A protein surface that mixes hydrocarbon with charge poses a chemical problem: a binder must cover nonpolar side chains without stripping water from charged groups that it cannot pair. The largely helical site on this target, a DUF86 domain-containing protein from Sphingomonas, was such a surface.

Target sequence: MSSDRVTTRLQDIVDNADWIAEYLGDYDLERFRRDRKTADAVERCLARISEAIVQIGPEEATRVGIVLPWHDVRSLGNRLRHEYRRINRSMIFETARNDIPALRQTALKALEN

The starting design was a 64-residue minibinder with two helices joined by a loop: MSEELREEFEEIGKKLVRRYFRLLAKFLEALASQGDKEEMKKIAEEFEELAEDYEEYEKKKEEA

Computed backbone of the complex, before any changes:
């Protein structure tokens, strides 16, 4: 039951990371800045990845006897997402290009175990 | 707010967002490797520090 939910969330992370890579393609920052539709799609994928991890956390952390302040982590994530929706697209681009590939590999590795 | 100050806040905000996703990745990696309690406690402390830095950033940006 809980492993099915965790597996689904891990797959969501991989899928959205793959969509980010597809949408970005060979874009540089300047092209990304001019393309609102692509930027909005990438931002949506980032939000889905963040939420998937926040949903995994409470169930898995409880299993190992570790308690994180998940409500506060989710609240911080929501505040930061509002912030980068207001800031220019370079913030979205840098996160998507530089940080998401490693996160994808971690999720993929977790799915294989 | 001057253009120079606005650009400074944008760079800080970018770093805060990247820290958030890096912490999420560290958490996921710790879970995948069945990380110990000390690693998770450190990650929790880093999330709290990020929240404090974000609140300071928001306050300074509002004052400017």
């Amino acid at each position: 039951m809980s492993s099915d939910r965790v597996t689904t969330r891990l797959q969501d992370i991989v899928d959205n990371a793959d969509w980010i890579a597809e949408y970005l393609g060979d874009y540089d920052l300047e092209r990304f800045r001019r393309d609102r539709k692509t930027a909005d799609a990438v931002e949506r994928c980032l939000a889905r990845i963040s939420e998937a991890i926040v949903q995994i956390g409470p169930e898995e952390a409880t299993r190992v006897g570790i308690v994180l302040p998940w409500h506060d982590v989710r609240s911080l994530g929501n505040r930061l997402r509002h912030e980068y929706r207001r800031i220019n697209r370079s913030m979205i681009f840098e996160t998507a290009r530089n940080d998401i590939p490693a996160l994808r590999q971690t999720a993929l590795k977790a799915l294989e175990n | 707010m001057s253009e120079e100050l606005r650009e400074e806040f944008e760079e800080i905000g970018k770093k805060l967002v990247r820290r958030y996703f890096r912490l999420l990745a560290k958490f996921l990696e710790a879970l995948a490797s069945q990380g110990d309690k000390e690693e998770m406690k450190k990650i929790a402390e880093e999330f709290e520090e990020l929240a404090e830095d974000y609140e300071e950033y928001e306050k300074k940006k509002e004052e400017a």

Every structure and binding outcome described here was computed by a predictive model, and none was measured. Each trial edited the best binder so far, called the parent, and was compared with it.

## Trial 1: Positions 20 and 37

Tyr20Leu/Lys37Ile was predicted to bind worse than the starting design. On the binder's first helix, Tyr20 had donated or accepted a hydrogen bond at target Ser50 and lain against Leu76, Gly77 and Leu80. Leucine, shorter and without a hydroxyl, reached only Leu80. On the second helix, Ile37 met target Ile66 as lysine had. The lost tyrosine was thus the likelier cause, although neither edit was tested alone.

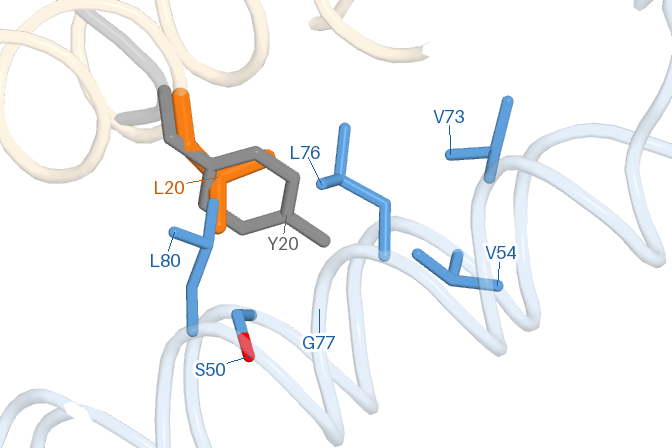
Tyr20Leu near target Ser50, Leu76, Gly77 and Leu80, with the old side chain gray, the new one orange and target residues blue. Here and below, any dashes link polar atoms that lie close in one sampled model; the discussion ignores those that don't recur across predictions.

## Trial 2: Positions 28 and 35

Leu28Trp/Gly35Trp was far inferior by the score. Binder Leu28, on the first helix, had rested against target Thr106, whereas Trp28 met target Leu46, Ala47 and Ile92 in a shifted pose. Trp35, in the binder's loop, found no steady partner, and the salt bridge from binder Arg18 to target Asp99 disappeared. The original arrangement probably could not accommodate one or both bulky rings.

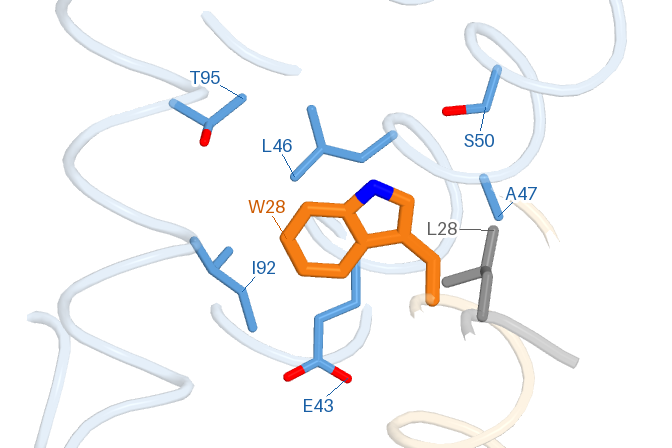
Leu28Trp near target Leu46, Ala47 and Ile92, with the old binder laid onto the new pose.

## Trial 3: Positions 18 and 29

Arg18Asn/Glu29Ser, both on the first helix, was predicted to destabilize the complex. Binder Arg18 had formed salt bridges with target Glu94 and Asp99, but the short, neutral asparagine offered only a hydrogen bond to Asp99. Binder position 29 merely grazed target Thr106 before and after, so the loss of arginine's charge or reach seemed the more plausible explanation.

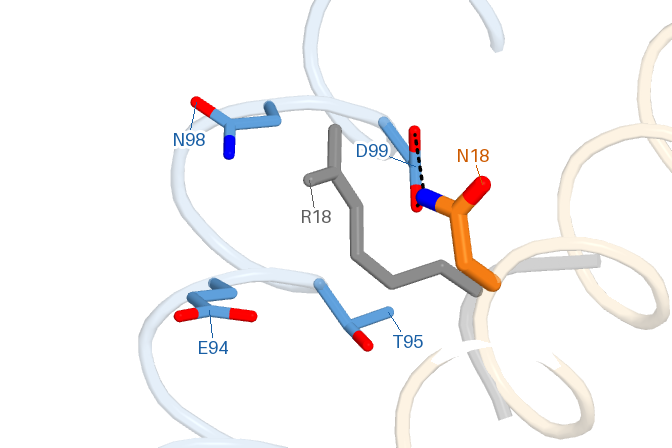
Arg18Asn beside target Glu94 and Asp99.

## Trial 4: Positions 18 and 40

Arg18His/Met40Phe was predicted to be tolerated, without displacing the parent. Binder His18 gave up arginine's salt bridges but hydrogen-bonded to target Asp99 and, unlike asparagine, stayed packed against it. On the second helix, Phe40 kept methionine's contact with target Ile66 and added Leu68. Either both edits mattered little, or a gain at one position offset a loss at the other.

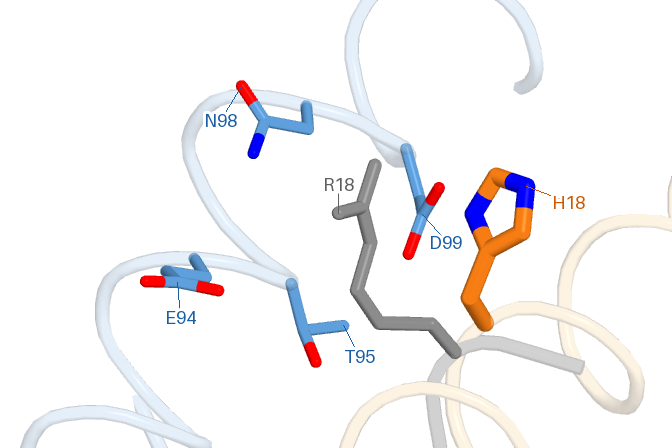
Arg18His beside target Glu94, Thr95, Asn98 and Asp99.

## Trial 5: Positions 21 and 57

Phe21Trp/Tyr57His was predicted to bind better, and this design became the parent. On the first helix, Phe21 had sat among target Leu46, Ser50, Thr95 and Ile100. Tryptophan kept those neighbors, extended to target Ile49 and Leu103, and formed a hydrogen bond with Tyr84. Its indole offers more nonpolar surface than a phenyl ring, along with an NH donor.

On the second helix, His57 lost tyrosine's hydrogen bond to target Glu83. The contacts therefore suggested fuller packing by Trp21 as the source of the gain, though the edits were never separated.

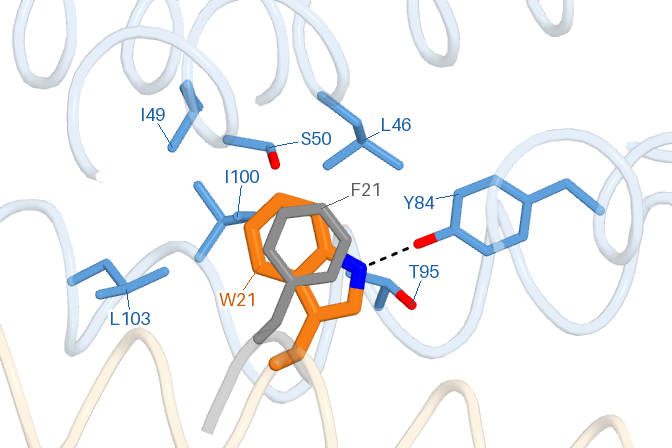
Phe21Trp among target Leu46, Ile49, Ser50, Tyr84, Thr95, Ile100 and Leu103.

## Trial 6: Positions 29 and 55

Glu29Arg/Glu55Leu was level with the new parent by the score and was not kept. Binder Arg29 stayed against target Thr106 but lost glutamate's hydrogen bond, while Leu55, on the second helix, gave up a salt bridge to target Arg79. Such polar pairs may have contributed little because water competes well for the same groups.

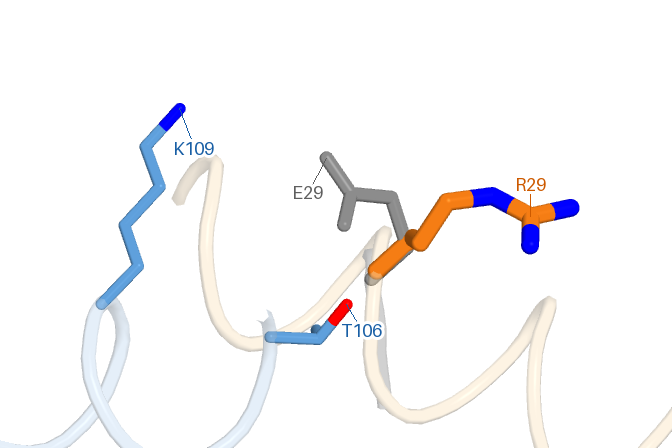
Glu29Arg near target Thr106 and Lys109.

## Trial 7: Position 40

Met40Leu was predicted to bind about as well as the parent, which was retained. Leucine touched target Ile66 just as methionine had. Exchanging one nonpolar side chain for another of similar size apparently preserved what this binder position supplied.

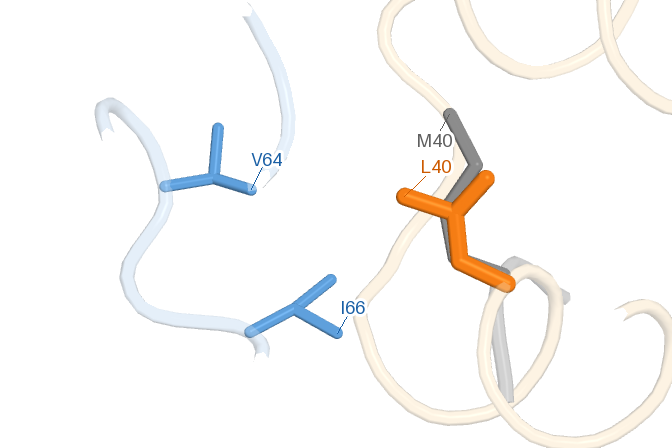
Met40Leu beside target Val64 and Ile66.

## Trial 8: Position 27

Phe27Ala was predicted to be tolerated but was not carried forward. The ring, on the first helix, had covered target Ile53, Ile56, Gly57 and Trp70, whereas alanine only brushed Leu68 and Trp70. Elsewhere, binder Tyr20 moved its hydrogen bond from target Ser50 to the backbone of Val73, and binder Arg18 switched from target Glu94 to Asp99. These adjustments may have compensated, but the contacts did not clearly explain why so much packing was dispensable.

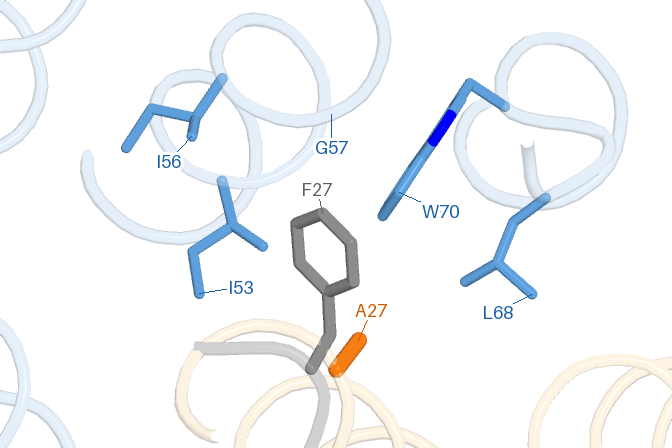
Phe27Ala near target Ile53, Ile56, Gly57, Leu68 and Trp70.

## Trial 9: Positions 24 and 58

Leu24Asp/Glu58Met was predicted to be severely damaging. Binder Leu24, on the first helix, had fitted against target Ser50 and Ile53. Aspartate retained only Ile53, and neighboring binder Ala25 lost contact with target Leu103. Taking a carboxylate out of water without a countercharge is costly, which probably explained the result. On the second helix, Met58 removed a like-charge approach to target Glu83, but any benefit was overwhelmed.

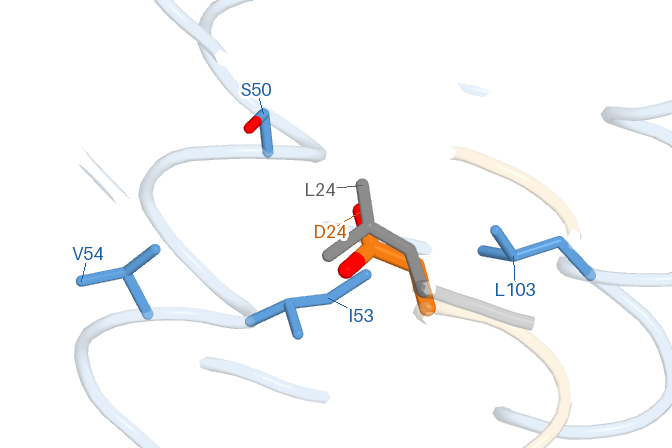
Leu24Asp near target Ser50, Ile53, Val54 and Leu103.

## Trial 10: Position 61

Lys61Arg left the predicted stability of the complex essentially unchanged, so the parent stood. Near the end of the second helix, either residue formed a salt bridge with target Glu83 while lying close to the positive Arg86. Arginine added some packing against target Arg86, but the same attraction and repulsion remained.

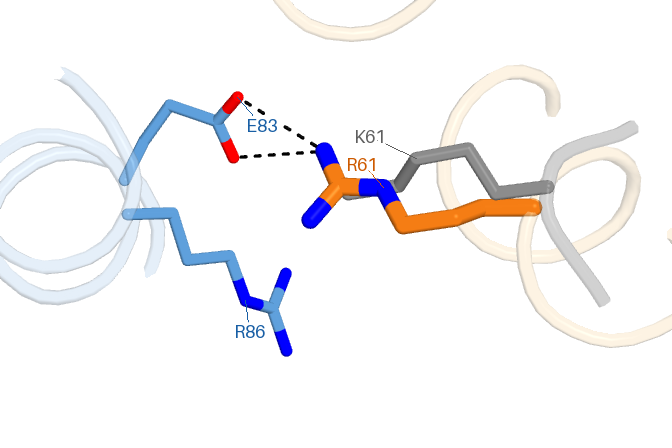
Lys61Arg beside target Glu83 and Arg86.

## Trial 11: Position 10

Glu10Lys was neither superior nor inferior by the score and was set aside. In this parent, Glu10 on the first helix scarcely reached target Ile87, and lysine made only glancing contact with Ile87 and Asn88. The charge reversal probably mattered little because the position lay at the fringe of the interface.

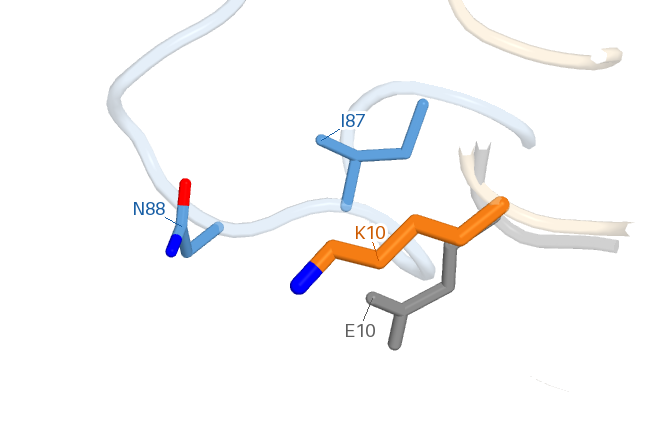
Glu10Lys near target Ile87 and Asn88.

## Trial 12: Positions 13 and 24

Gly13Phe/Leu24Tyr, both on the first helix, was predicted to bind worse. Yet each new side chain gained contacts: Phe13 met target Leu80, Glu83 and Met91, and Tyr24 added a hydrogen bond to target Ser50. The losses lay elsewhere, as binder Lys14, Arg18 and Ala25 parted from target Ile87, Glu94 and Leu103, respectively. The extra bulk may have kept the helix from seating as before.

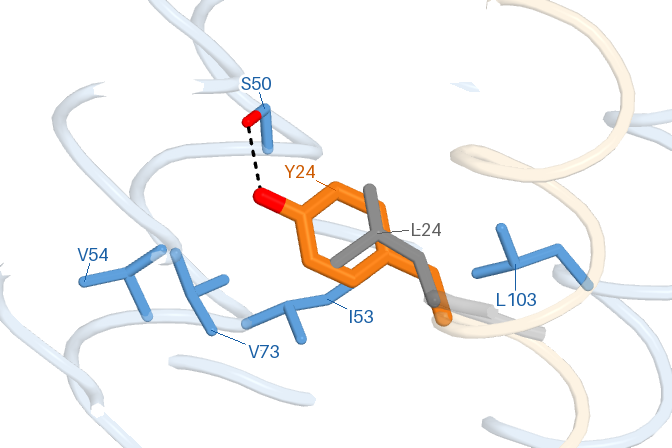
Leu24Tyr near target Ser50, Ile53, Val54, Val73 and Leu103.

## Trial 13: Position 14

Lys14Glu was predicted to destabilize the complex. On the first helix, lysine had lain against target Ile87 and Met91, and glutamate kept only Met91. Its shorter hydrocarbon stretch may have offered less packing. A negative charge may also have been unwelcome near target Glu94, with which the lysine had paired in the starting design.

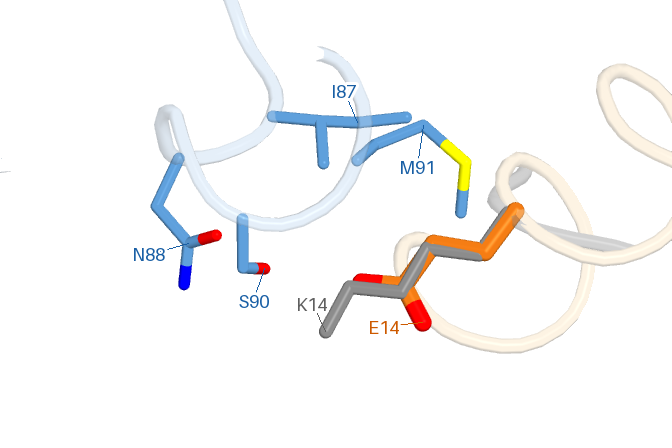
Lys14Glu near target Ile87, Asn88, Ser90 and Met91.

## Trial 14: Position 31

Leu31Phe was predicted to be advantageous and was carried forward. Near the end of the first helix, leucine had touched target Ile56 and Glu60. Phenylalanine held both and also reached target Val6, Leu10 and Ala110. This lone edit could be credited with the gain, most likely because the ring filled a nonpolar recess beyond leucine's reach. The improvement came despite the loss of the hydrogen bond between binder Tyr20 and target Ser50.

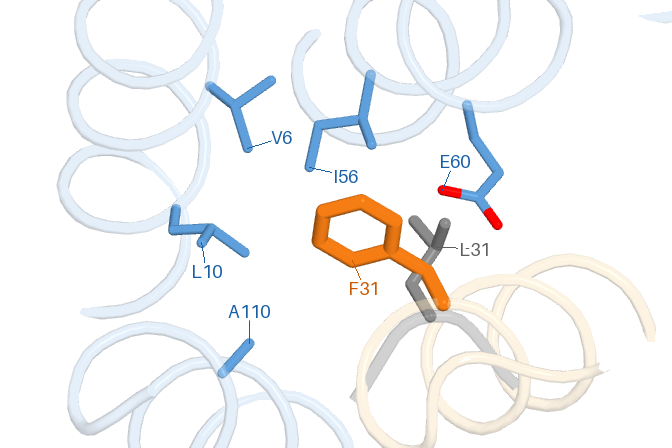
Leu31Phe among target Val6, Leu10, Ile56, Glu60 and Ala110.

## Trial 15: Positions 27 and 31

With Phe27Glu/Phe31Asn, the design was far inferior by the score. The parent's two rings had covered a mostly nonpolar stretch that included target Val6, Leu10, Ile53, Ile56 and Trp70. The variant could not be placed reliably, so its contacts were unknown. Since alanine had been tolerated at binder position 27 in an earlier parent, the likelier causes were the new charge there, the polar residue at 31, or the loss of both rings together.

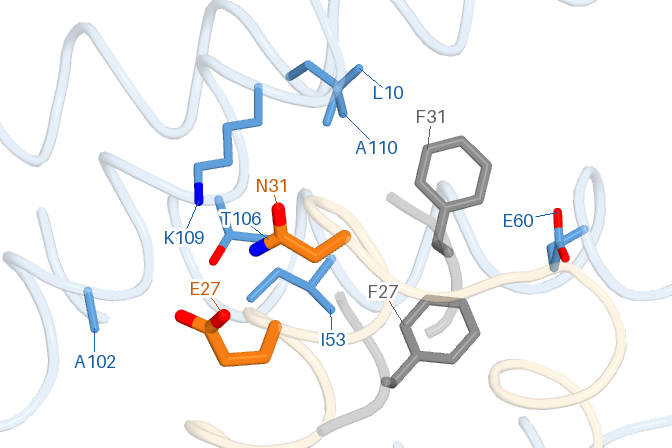
Phe27Glu/Phe31Asn laid onto the parent's pose, near target Leu10, Ile53, Glu60 and Ala110.

## Trial 16: Position 24

Leu24Arg was predicted to bind far worse. Leucine had nestled against target Ser50 and Ile53, and with arginine no trustworthy arrangement of the complex emerged. This trial isolated binder position 24. Together with the variants containing aspartate and tyrosine, it suggested a confined space suited to a medium-sized nonpolar side chain.

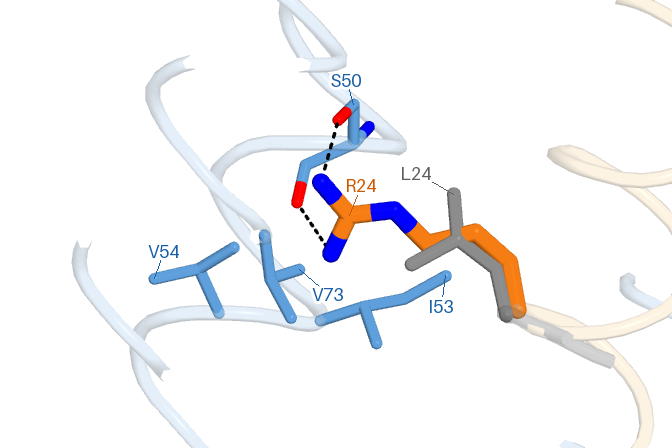
Leu24Arg near target Ser50, Ile53, Val54 and Val73.

## Trial 17: Positions 40 and 51

Met40Phe/Ala51Ile, both on the second helix, was predicted to stabilize the complex and was kept. Binder Phe40 retained methionine's contact with target Glu60 and added Val64. Binder Ala51 had hardly reached target Leu76 and Arg79, whereas isoleucine rested against Asp72. Hydrogen bonds also appeared from binder Tyr20, Ser33 and the Gly35 backbone to target Ser50, Lys109 and Arg63, respectively. Larger side chains may have seated the helix more closely, but neither earned sole credit, and Met40Phe had brought no net gain alongside Arg18His.

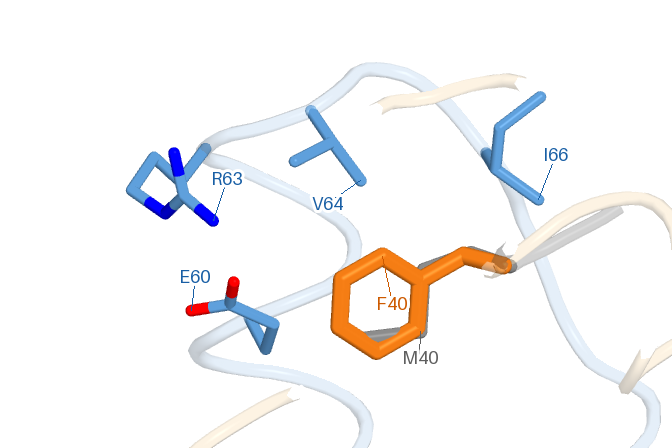
Met40Phe near target Glu60, Arg63, Val64 and Ile66.

## What the predictions favored

The best design came from trial 17, carried Phe21Trp/Leu31Phe/Met40Phe/Ala51Ile/Tyr57His, and was predicted to bind far better than the start, with a confidently modelled interface.

Final sequence: MSEELREEFEEIGKKLVRRYWRLLAKFLEAFASQGDKEEFKKIAEEFEELIEDYEEHEKKKEEA

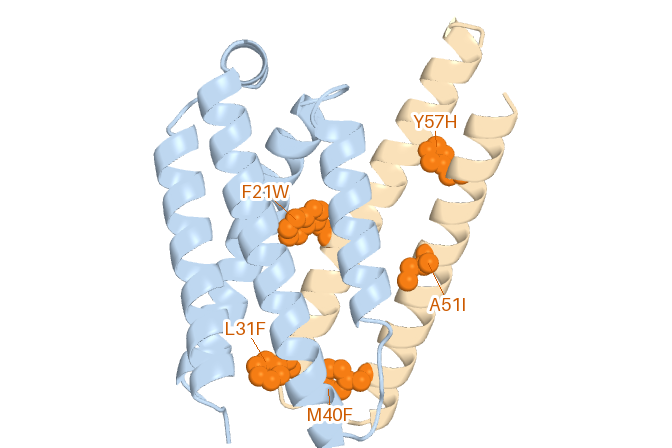
The final complex, with the target pale blue, the binder pale orange and side chains that differ from the start as orange spheres.

The predictions favored a largely nonpolar face on the binder's first helix, with tyrosine at 20, tryptophan at 21, phenylalanine at 31 and leucines at 24 and 28. Alongside it, they favored lysine over glutamate at 14, and arginine or perhaps histidine at 18, facing the target's acidic Glu94 and Asp99. On the second helix, Phe40 and Ile51 were favored as a pair, while the untested Phe47, Leu50 and Tyr54 supplied further packing. Binder positions 10, 29, 55 and 61 accepted the edits tried in trials 6, 10 and 11, and 27 accepted alanine.

The predictions argued against charge of either sign at 24, polar residues at 27 and 31 together, and paired bulky rings at 13 and 24 or at 28 and 35. Added bulk appeared useful where it reached more of the target's nonpolar surface without unseating the binder.